# A minibinder for a PemK/MazF family toxin

## The starting design and how it sits

The starting design is an 81-residue helical minibinder that rests mainly by its fourth helix against a bacterial PemK/MazF family toxin, from a type II toxin-antitoxin system.

Target sequence: MPITFHPRRGSILICDFDTGFQPPEMIKVRPVVVVSPRRRSGPGLCTVVPLSSVEPDPIELYHHRLSPVAYPPARGPIWAKCDMAATVSFARLDRIKVKLPNGQRQYLVYTMPVDDMTAIDSCLRIALGL

Starting binder sequence: QTDYSSLKDPAARRAANKASKLQVKGKDEEIIAIFRAMSVSELLTLKASLDAFEGGSMDRGQADELEDMIEEVLDEKERAQ

Here is the predicted structure of the unmutated complex.
Amino acid sequence: MPITFHPRRGSILICDFDTGFQPPEMIKVRPVVVVSPRRRSGPGLCTVVPLSSVEPDPIELYHHRLSPVAYPPARGPIWAKCDMAATVSFARLDRIKVKLPNGQRQYLVYTMPVDDMTAIDSCLRIALGL
Amino acid sequence: QTDYSSLKDPAARRAANKASKLQVKGKDEEIIAIFRAMSVSELLTLKASLDAFEGGSMDRGQADELEDMIEEVLDEKERAQ
């Protein structure tokens, strides 16, 4: 169920990279963090950085390991891979689905902690040569 | 689900907690209906209460989403004037 709101910078959502993306670009369905500013008008685009449980090898200056509290659904370390930033339509974005112990599903949007966002800003500058 | 019992304004607290129950179920149209039934003054108070609300990654994300829905309803009311 694609989002119908314009996400804020720092929002953590699920992104469907299946159509139109090719390896080594990010593919499949992944959590992402929004890194573009929120705009209340415009064509329904935002720029995202994928969040991955796969530790980079090697770890580069444009990789950031999230604090453990940033993305509670994670079962282990999560990395923001800033070299894989992509501009996507809202049609690719959905809320995070979390299953409660009682079997009920919840649809959630998380907000990246400020310290993690500051680190991601630095990683993006490096990734983009800015 | 995020618990807004700590909000001081009673109308804001009731609306936020009602919206929170619907939000985790993805009932966006029902949340918008709650906000449409509120006055501009009530919506501004609710938005300020949510903006000041502290919480972890999940609670902040949920509050931000409600704020964004409130902004859309405020825009809608402005256009109708």

Every structure and binding outcome here is a computational prediction rather than a measurement.

Early in binder helix 4, S57, G61 and Q62 hydrogen-bond to the target strand carrying V109 and T111, while M58 lies against target L108 and Y110. Further along, acidic side chains pair with target R8, R38, R40 and R95. From helix 1, V24 meets target Q106 and Y107. Below, residues belong to the binder unless marked as the target's.

## The target's strand and arginines

Problem: Does V24→L/Q62→L/E71→Y bind better or worse than the starting design?

Solution: Far worse, by prediction. Originally, V24 and Q62 pair their backbones with target Y107 and V109, and E71 forms a salt bridge with target R38. The variant has no reliable placement, so the loss cannot be traced to one edit.

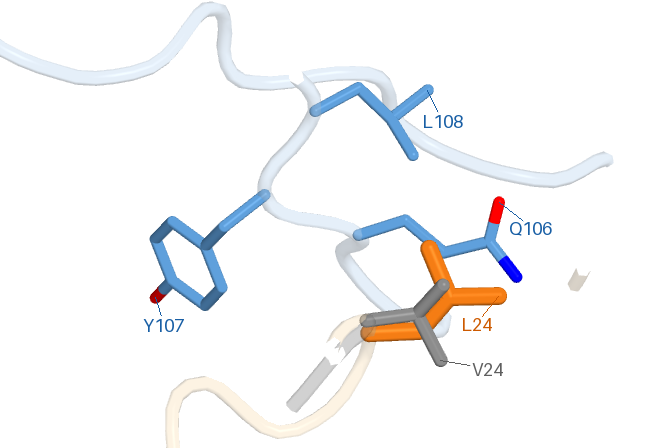
V24→L beside target Q106, Y107 and L108, with the old side chain gray, the new one orange and target residues blue. In every panel, a dashed line is a polar contact in that particular model; the discussion ignores those that don't recur across predictions.

Problem: Explain briefly how M58→Q/E71→D changes binding.

Solution: It erodes predicted binding. Glutamine makes the side chain facing target L108 and Y110 more polar, and aspartate shortens the acid reaching target R38. The modelled complex is too uncertain to show which matters.

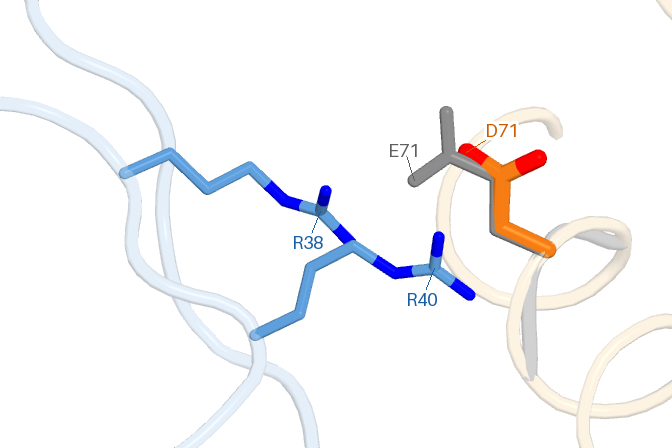
E71→D near target R38 and R40.

Problem: How does K25→F/R60→N look for binding?

Solution: Poor; predicted binding deteriorates sharply. In the starting design, K25 only grazes target Y107, and R60 leans on target T111. Both positive charges are removed, but no dependable pose emerges to explain the result.

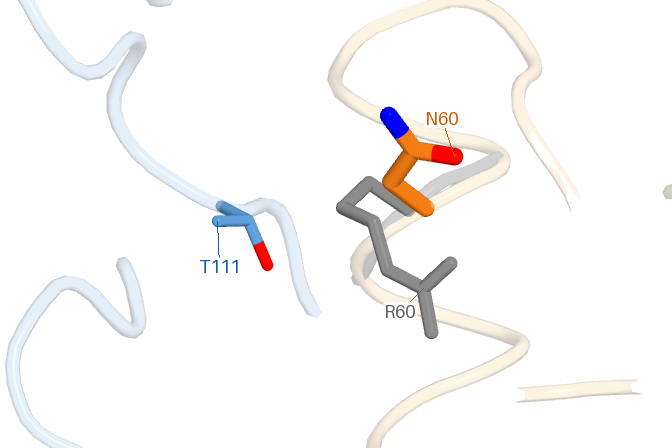
R60→N beside target T111.

Problem: State how D68→E/E71→R alters the interaction with the target.

Solution: The predicted interaction is greatly diminished. D68 originally pairs with target R8 and R38, and E71 with that same R38. An arginine at 71 may repel this basic patch, though the new pose is uncertain and D68→E could contribute.

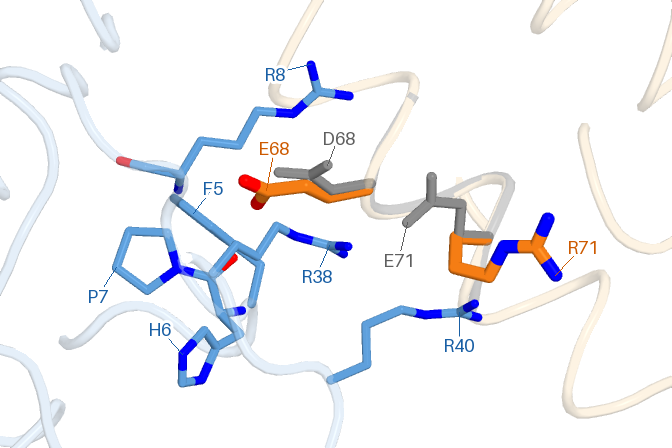
D68→E/E71→R with target F5, R8, R38 and R40.

Problem: Does S57→P/M58→Q reduce the binder's hold on the target?

Solution: Yes, the predicted hold is much reduced. S57 hydrogen-bonds to the backbone of target A70 and T111, and proline has neither a hydroxyl nor a backbone NH to donate. That is a plausible cause, but M58 changes too, and the new contacts are uncertain.

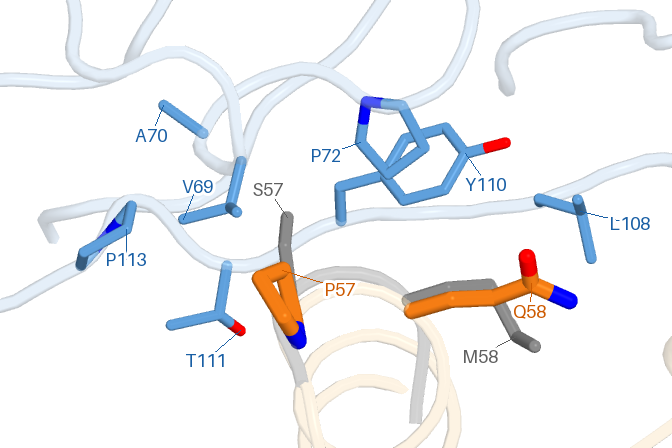
S57→P/M58→Q among target A70, L108, Y110 and T111.

Problem: Tell me whether Q1→W/G61→W/E67→W binds better or worse than the best design so far.

Solution: Far worse in the prediction, so the starting design stands. Q1 brushes target Q106, G61 bonds through its backbone to target T111, and E67 pairs with target R8. Tryptophan may not fit where glycine approaches the strand, although three edits and no trustworthy pose leave this open.

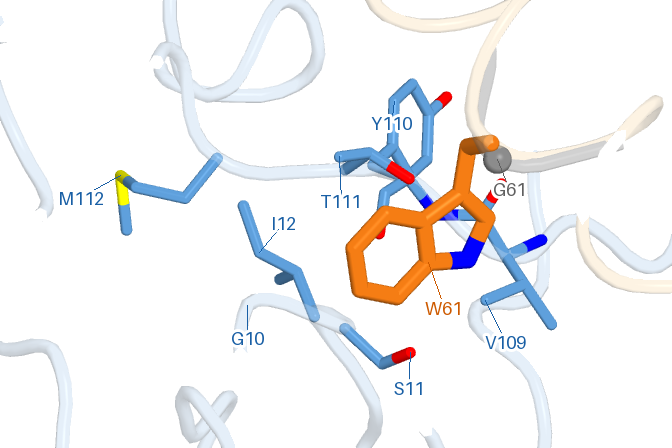
G61→W near target V109, Y110 and T111.

## Around target F5 and R8

Problem: How does E72→H change binding?

Solution: It boosts predicted binding and is carried forward. E72 hardly reaches target R40, whereas H72 rests against target F5. I32 and M69 also gain contact with that ring, while D68 loses its packing against target R38. The benefit probably comes from covering an aromatic surface.

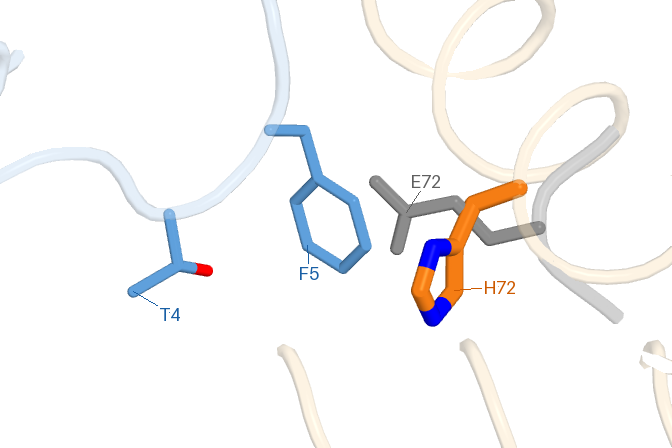
E72→H beside target T4 and F5.

Problem: How does binding look with V24→I/G26→N/H72→N?

Solution: Poor; modelled binding declines. I24 keeps valine's contacts, and N26 gains a hydrogen bond to target R95 and packing against target Y107. N72 trades target F5 for a hydrogen bond to target R40. I32 also leaves the ring, though E65 and D68 meet it, and D68 loses its salt bridge to target R8. The new hydrogen bonds apparently fail to offset the losses.

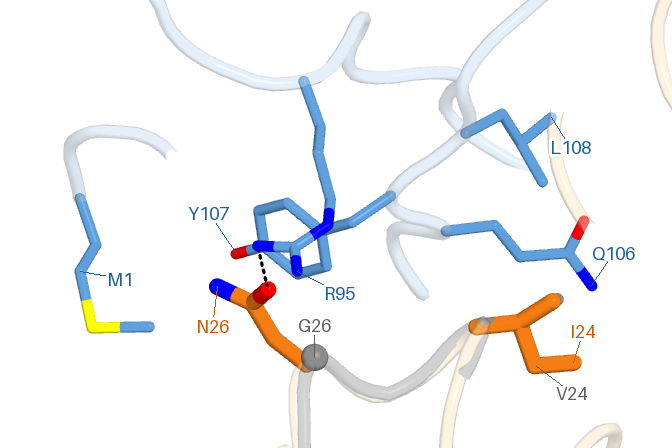
V24→I/G26→N near target R95, Q106 and Y107.

Problem: State what Q23→S/D68→Y does to the interaction.

Solution: The computed interaction is much weaker. Q23 makes only glancing contact with target Y107, while D68 bridges target R8 and R38. A bulky tyrosine may crowd that site, but there is no reliable pose to confirm it.

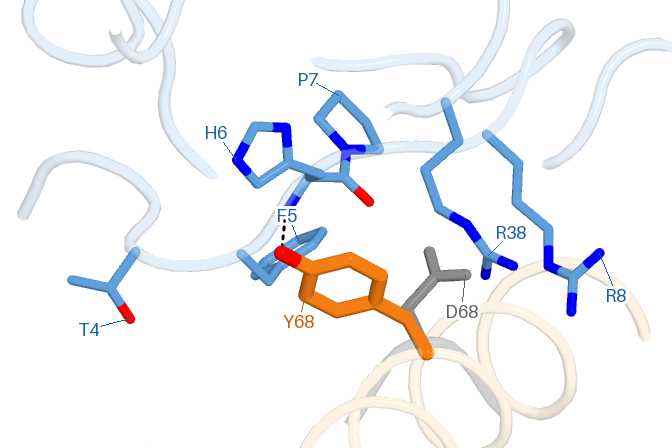
D68→Y among target F5, H6, R8 and R38.

Problem: Does M58→Q/E67→V loosen the binder's hold?

Solution: No, the predicted hold becomes far firmer, and both edits are kept. Q58 lies against target L108 and Y110 as methionine did. V67 gives up a salt bridge and only skims target R8. R60 gains a backbone hydrogen bond to target T111 but nears the like charge of target R8, and D68 loses its bridge to target R38. These contacts do not explain so large a gain.

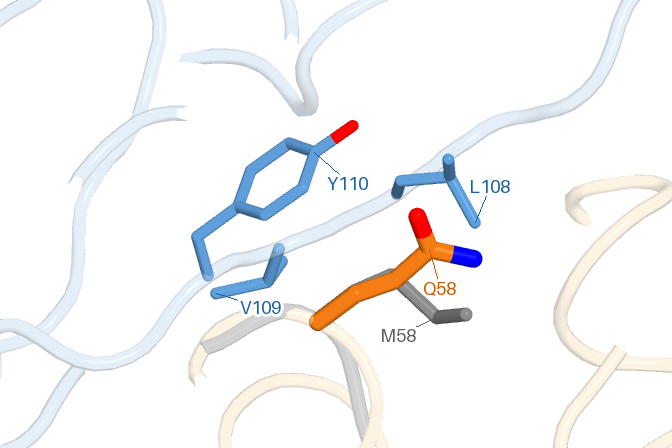
M58→Q beside target L108, V109 and Y110.

## Target R95, Q106 and the middle of binder helix 4

Problem: Is E65→V better or worse for binding than the best design so far?

Solution: Neither; predicted binding is about equal, and E65 stays. Valine retains packing against target F5 and V109 but loses the salt bridge to target R95. Elsewhere, D68 regains target R38, D28 bonds to target T4, and H72 leaves target F5. The gains and losses may cancel.

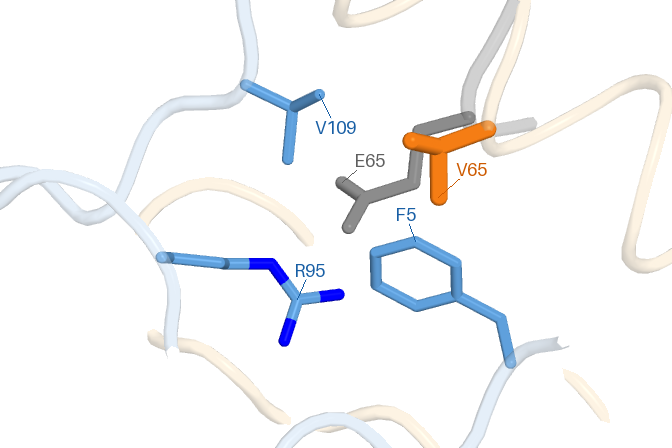
E65→V with target F5, R95 and V109.

Problem: Explain briefly what V24→E does to binding.

Solution: It severely erodes predicted binding. Valine sits against target Q106 and shares a backbone hydrogen bond with target Y107; glutamate loses that bond and nearly all the packing. This single edit suggests that a compact nonpolar side chain helps hold the two backbones together.

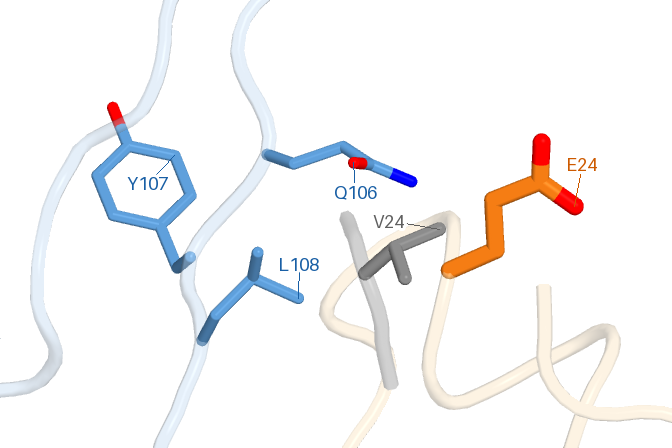
V24→E beside target Q106, Y107 and L108.

Problem: How does D68→A/E71→D look for binding?

Solution: Promising: predicted binding improves, and both edits are carried forward. Alanine gives up a salt bridge and a hydrogen bond to target R8, lightly touching target F5, H6 and R8. D71 stays against target R38, and D51 now pairs with target R8, perhaps compensating for D68. M58→Q and E71→D, which fared worse together in the starting design, are now both present, so their effects seem to depend on context.

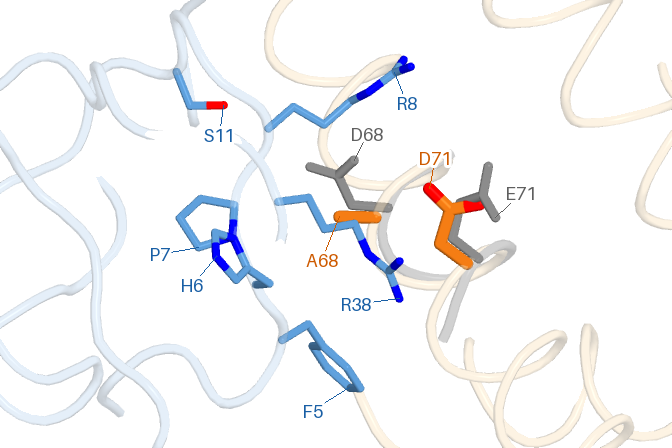
D68→A/E71→D near target F5, H6, R8 and R38.

## The two ends of binder helix 4

Problem: State how Q58→L alters the interaction.

Solution: The predicted interaction is essentially unaltered, so Q58 stays. Leucine covers the same target residues, L108 and Y110, and S57 gains contact with the latter. Extra hydrophobicity appears to offer little here.

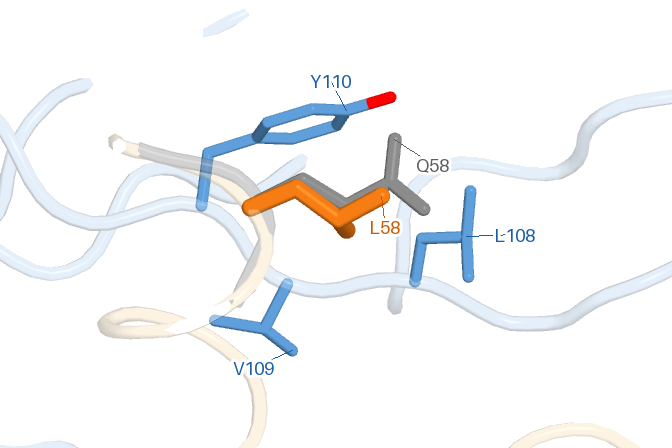
Q58→L beside target L108, V109 and Y110.

Problem: Does S57→R/D64→E reduce how well the binder holds on?

Solution: Yes, the predicted hold falls steeply. The binder shifts, and R57 bonds to the backbone of target V69 and T111, losing serine's bond to target A70 and its backbone pairing with target T111. E64 keeps the salt bridge to target R8 but loses the hydrogen bond to target T111. D51 also parts from target R8, and Q58 from target L108. The longer side chains may disturb a closely spaced network.

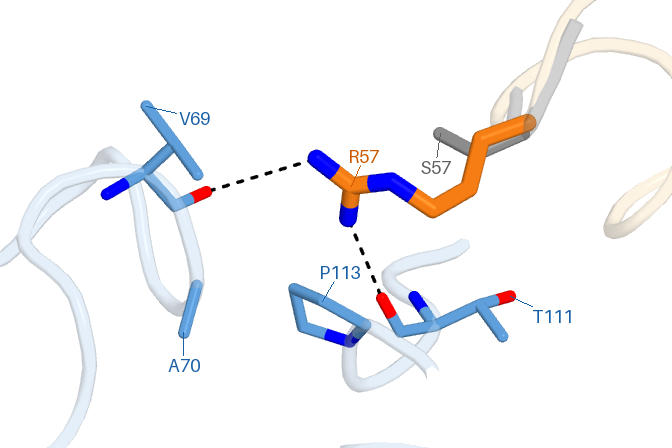
S57→R among target V69, A70, T111 and P113.

Problem: Tell me whether I32→L/H72→L binds better or worse than the best design so far.

Solution: Neither; computed binding is about equal, and neither edit is kept. By this stage I32 has no consistent target contact, and leucine adds none. L72 touches target F5 more lightly than histidine does, suggesting that histidine is not essential in this setting.

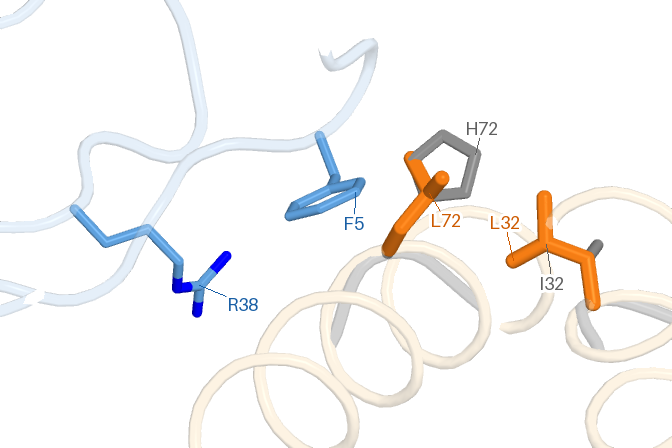
I32→L/H72→L near target F5 and R38.

Problem: In brief, how does D75→E/E78→V change binding?

Solution: It leaves predicted binding much as it is, and the edits are dropped. E75 keeps the salt bridge to target R38 but merely rests against target R40, while V78 loses its bridge to that arginine. These outlying charge pairs seem to add little, perhaps because water competes for them.

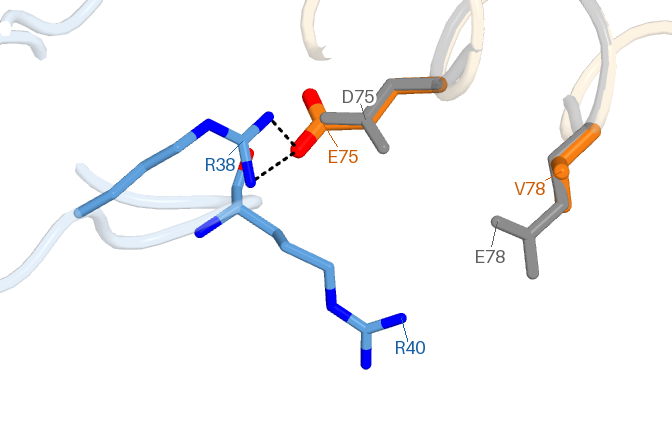
D75→E/E78→V beside target R38 and R40.

## The binder loop facing target D94 and R95

Problem: What is the outlook for binding with G26→R/I32→F/E65→Q?

Solution: Promising: modelled binding improves, and all three edits are kept. Where glycine only grazed target Y107, R26 lies along target M1, R95 and Y107 and forms a salt bridge with target D94. F32 reaches target F5, and Q65 meets the same ring in place of target R95 and V109. Both the loop contacts and the aromatic packing could help, but no edit is isolated.

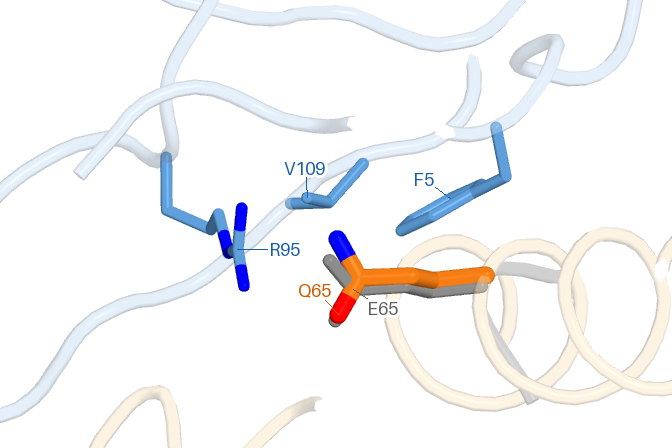
E65→Q with target F5, R95 and V109.

Problem: State how R26→G/Q62→N affects the interaction.

Solution: The predicted interaction is diminished, and the edits are not kept. Glycine loses arginine's packing and its salt bridge to target D94. The shorter N62 scarcely reaches target L108 and V109, losing glutamine's hydrogen bonds to the strand. Either loss could account for the decline.

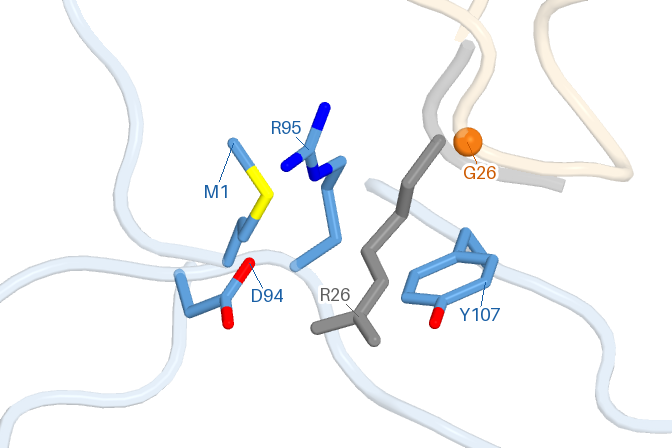
R26→G near target M1, D94, R95 and Y107.

## The whole interface

The best design overall carries G26→R/I32→F/M58→Q/E65→Q/E67→V/D68→A/E71→D/E72→H and is predicted to bind far better than the starting design.

Final binder sequence: QTDYSSLKDPAARRAANKASKLQVKRKDEEIFAIFRAMSVSELLTLKASLDAFEGGSQDRGQADQLVAMIDHVLDEKERAQ

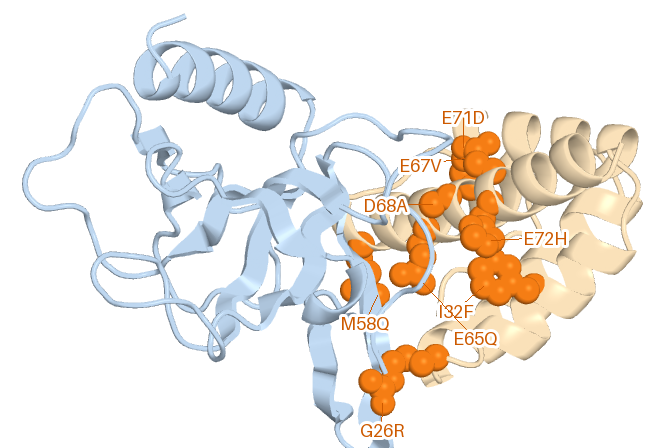
The final complex, with the target pale blue, the binder pale orange and side chains that differ from the start as orange spheres.

The predictions favor a binder that hydrogen-bonds along the target strand from Q106 to T111. The best design does this with compact, nonpolar V24, small S57 and G61, Q62, and a short acid, D64, which also pairs with target R8. Only V24 is tested by a lone edit, so the case for the others rests on contacts and combined edits. Position 58 accepts glutamine or leucine against target L108 and Y110.

They also favor surrounding target F5, here with F32, Q65, A68, M69 and H72; the clearest evidence is for histidine over glutamate at 72. An arginine at 26, reaching target D94, accompanies a further gain. Acids at 28, 51, 71 and 75 face the target's arginines, yet more salt bridges are not automatically better: improved designs give up the acids at 65, 67 and 68.

The predictions argue against glutamate at 24 and, less directly, against proline or arginine at 57, bulky aromatics at 61 or 68, replacing Q62, and a positive charge at 71 facing target R38.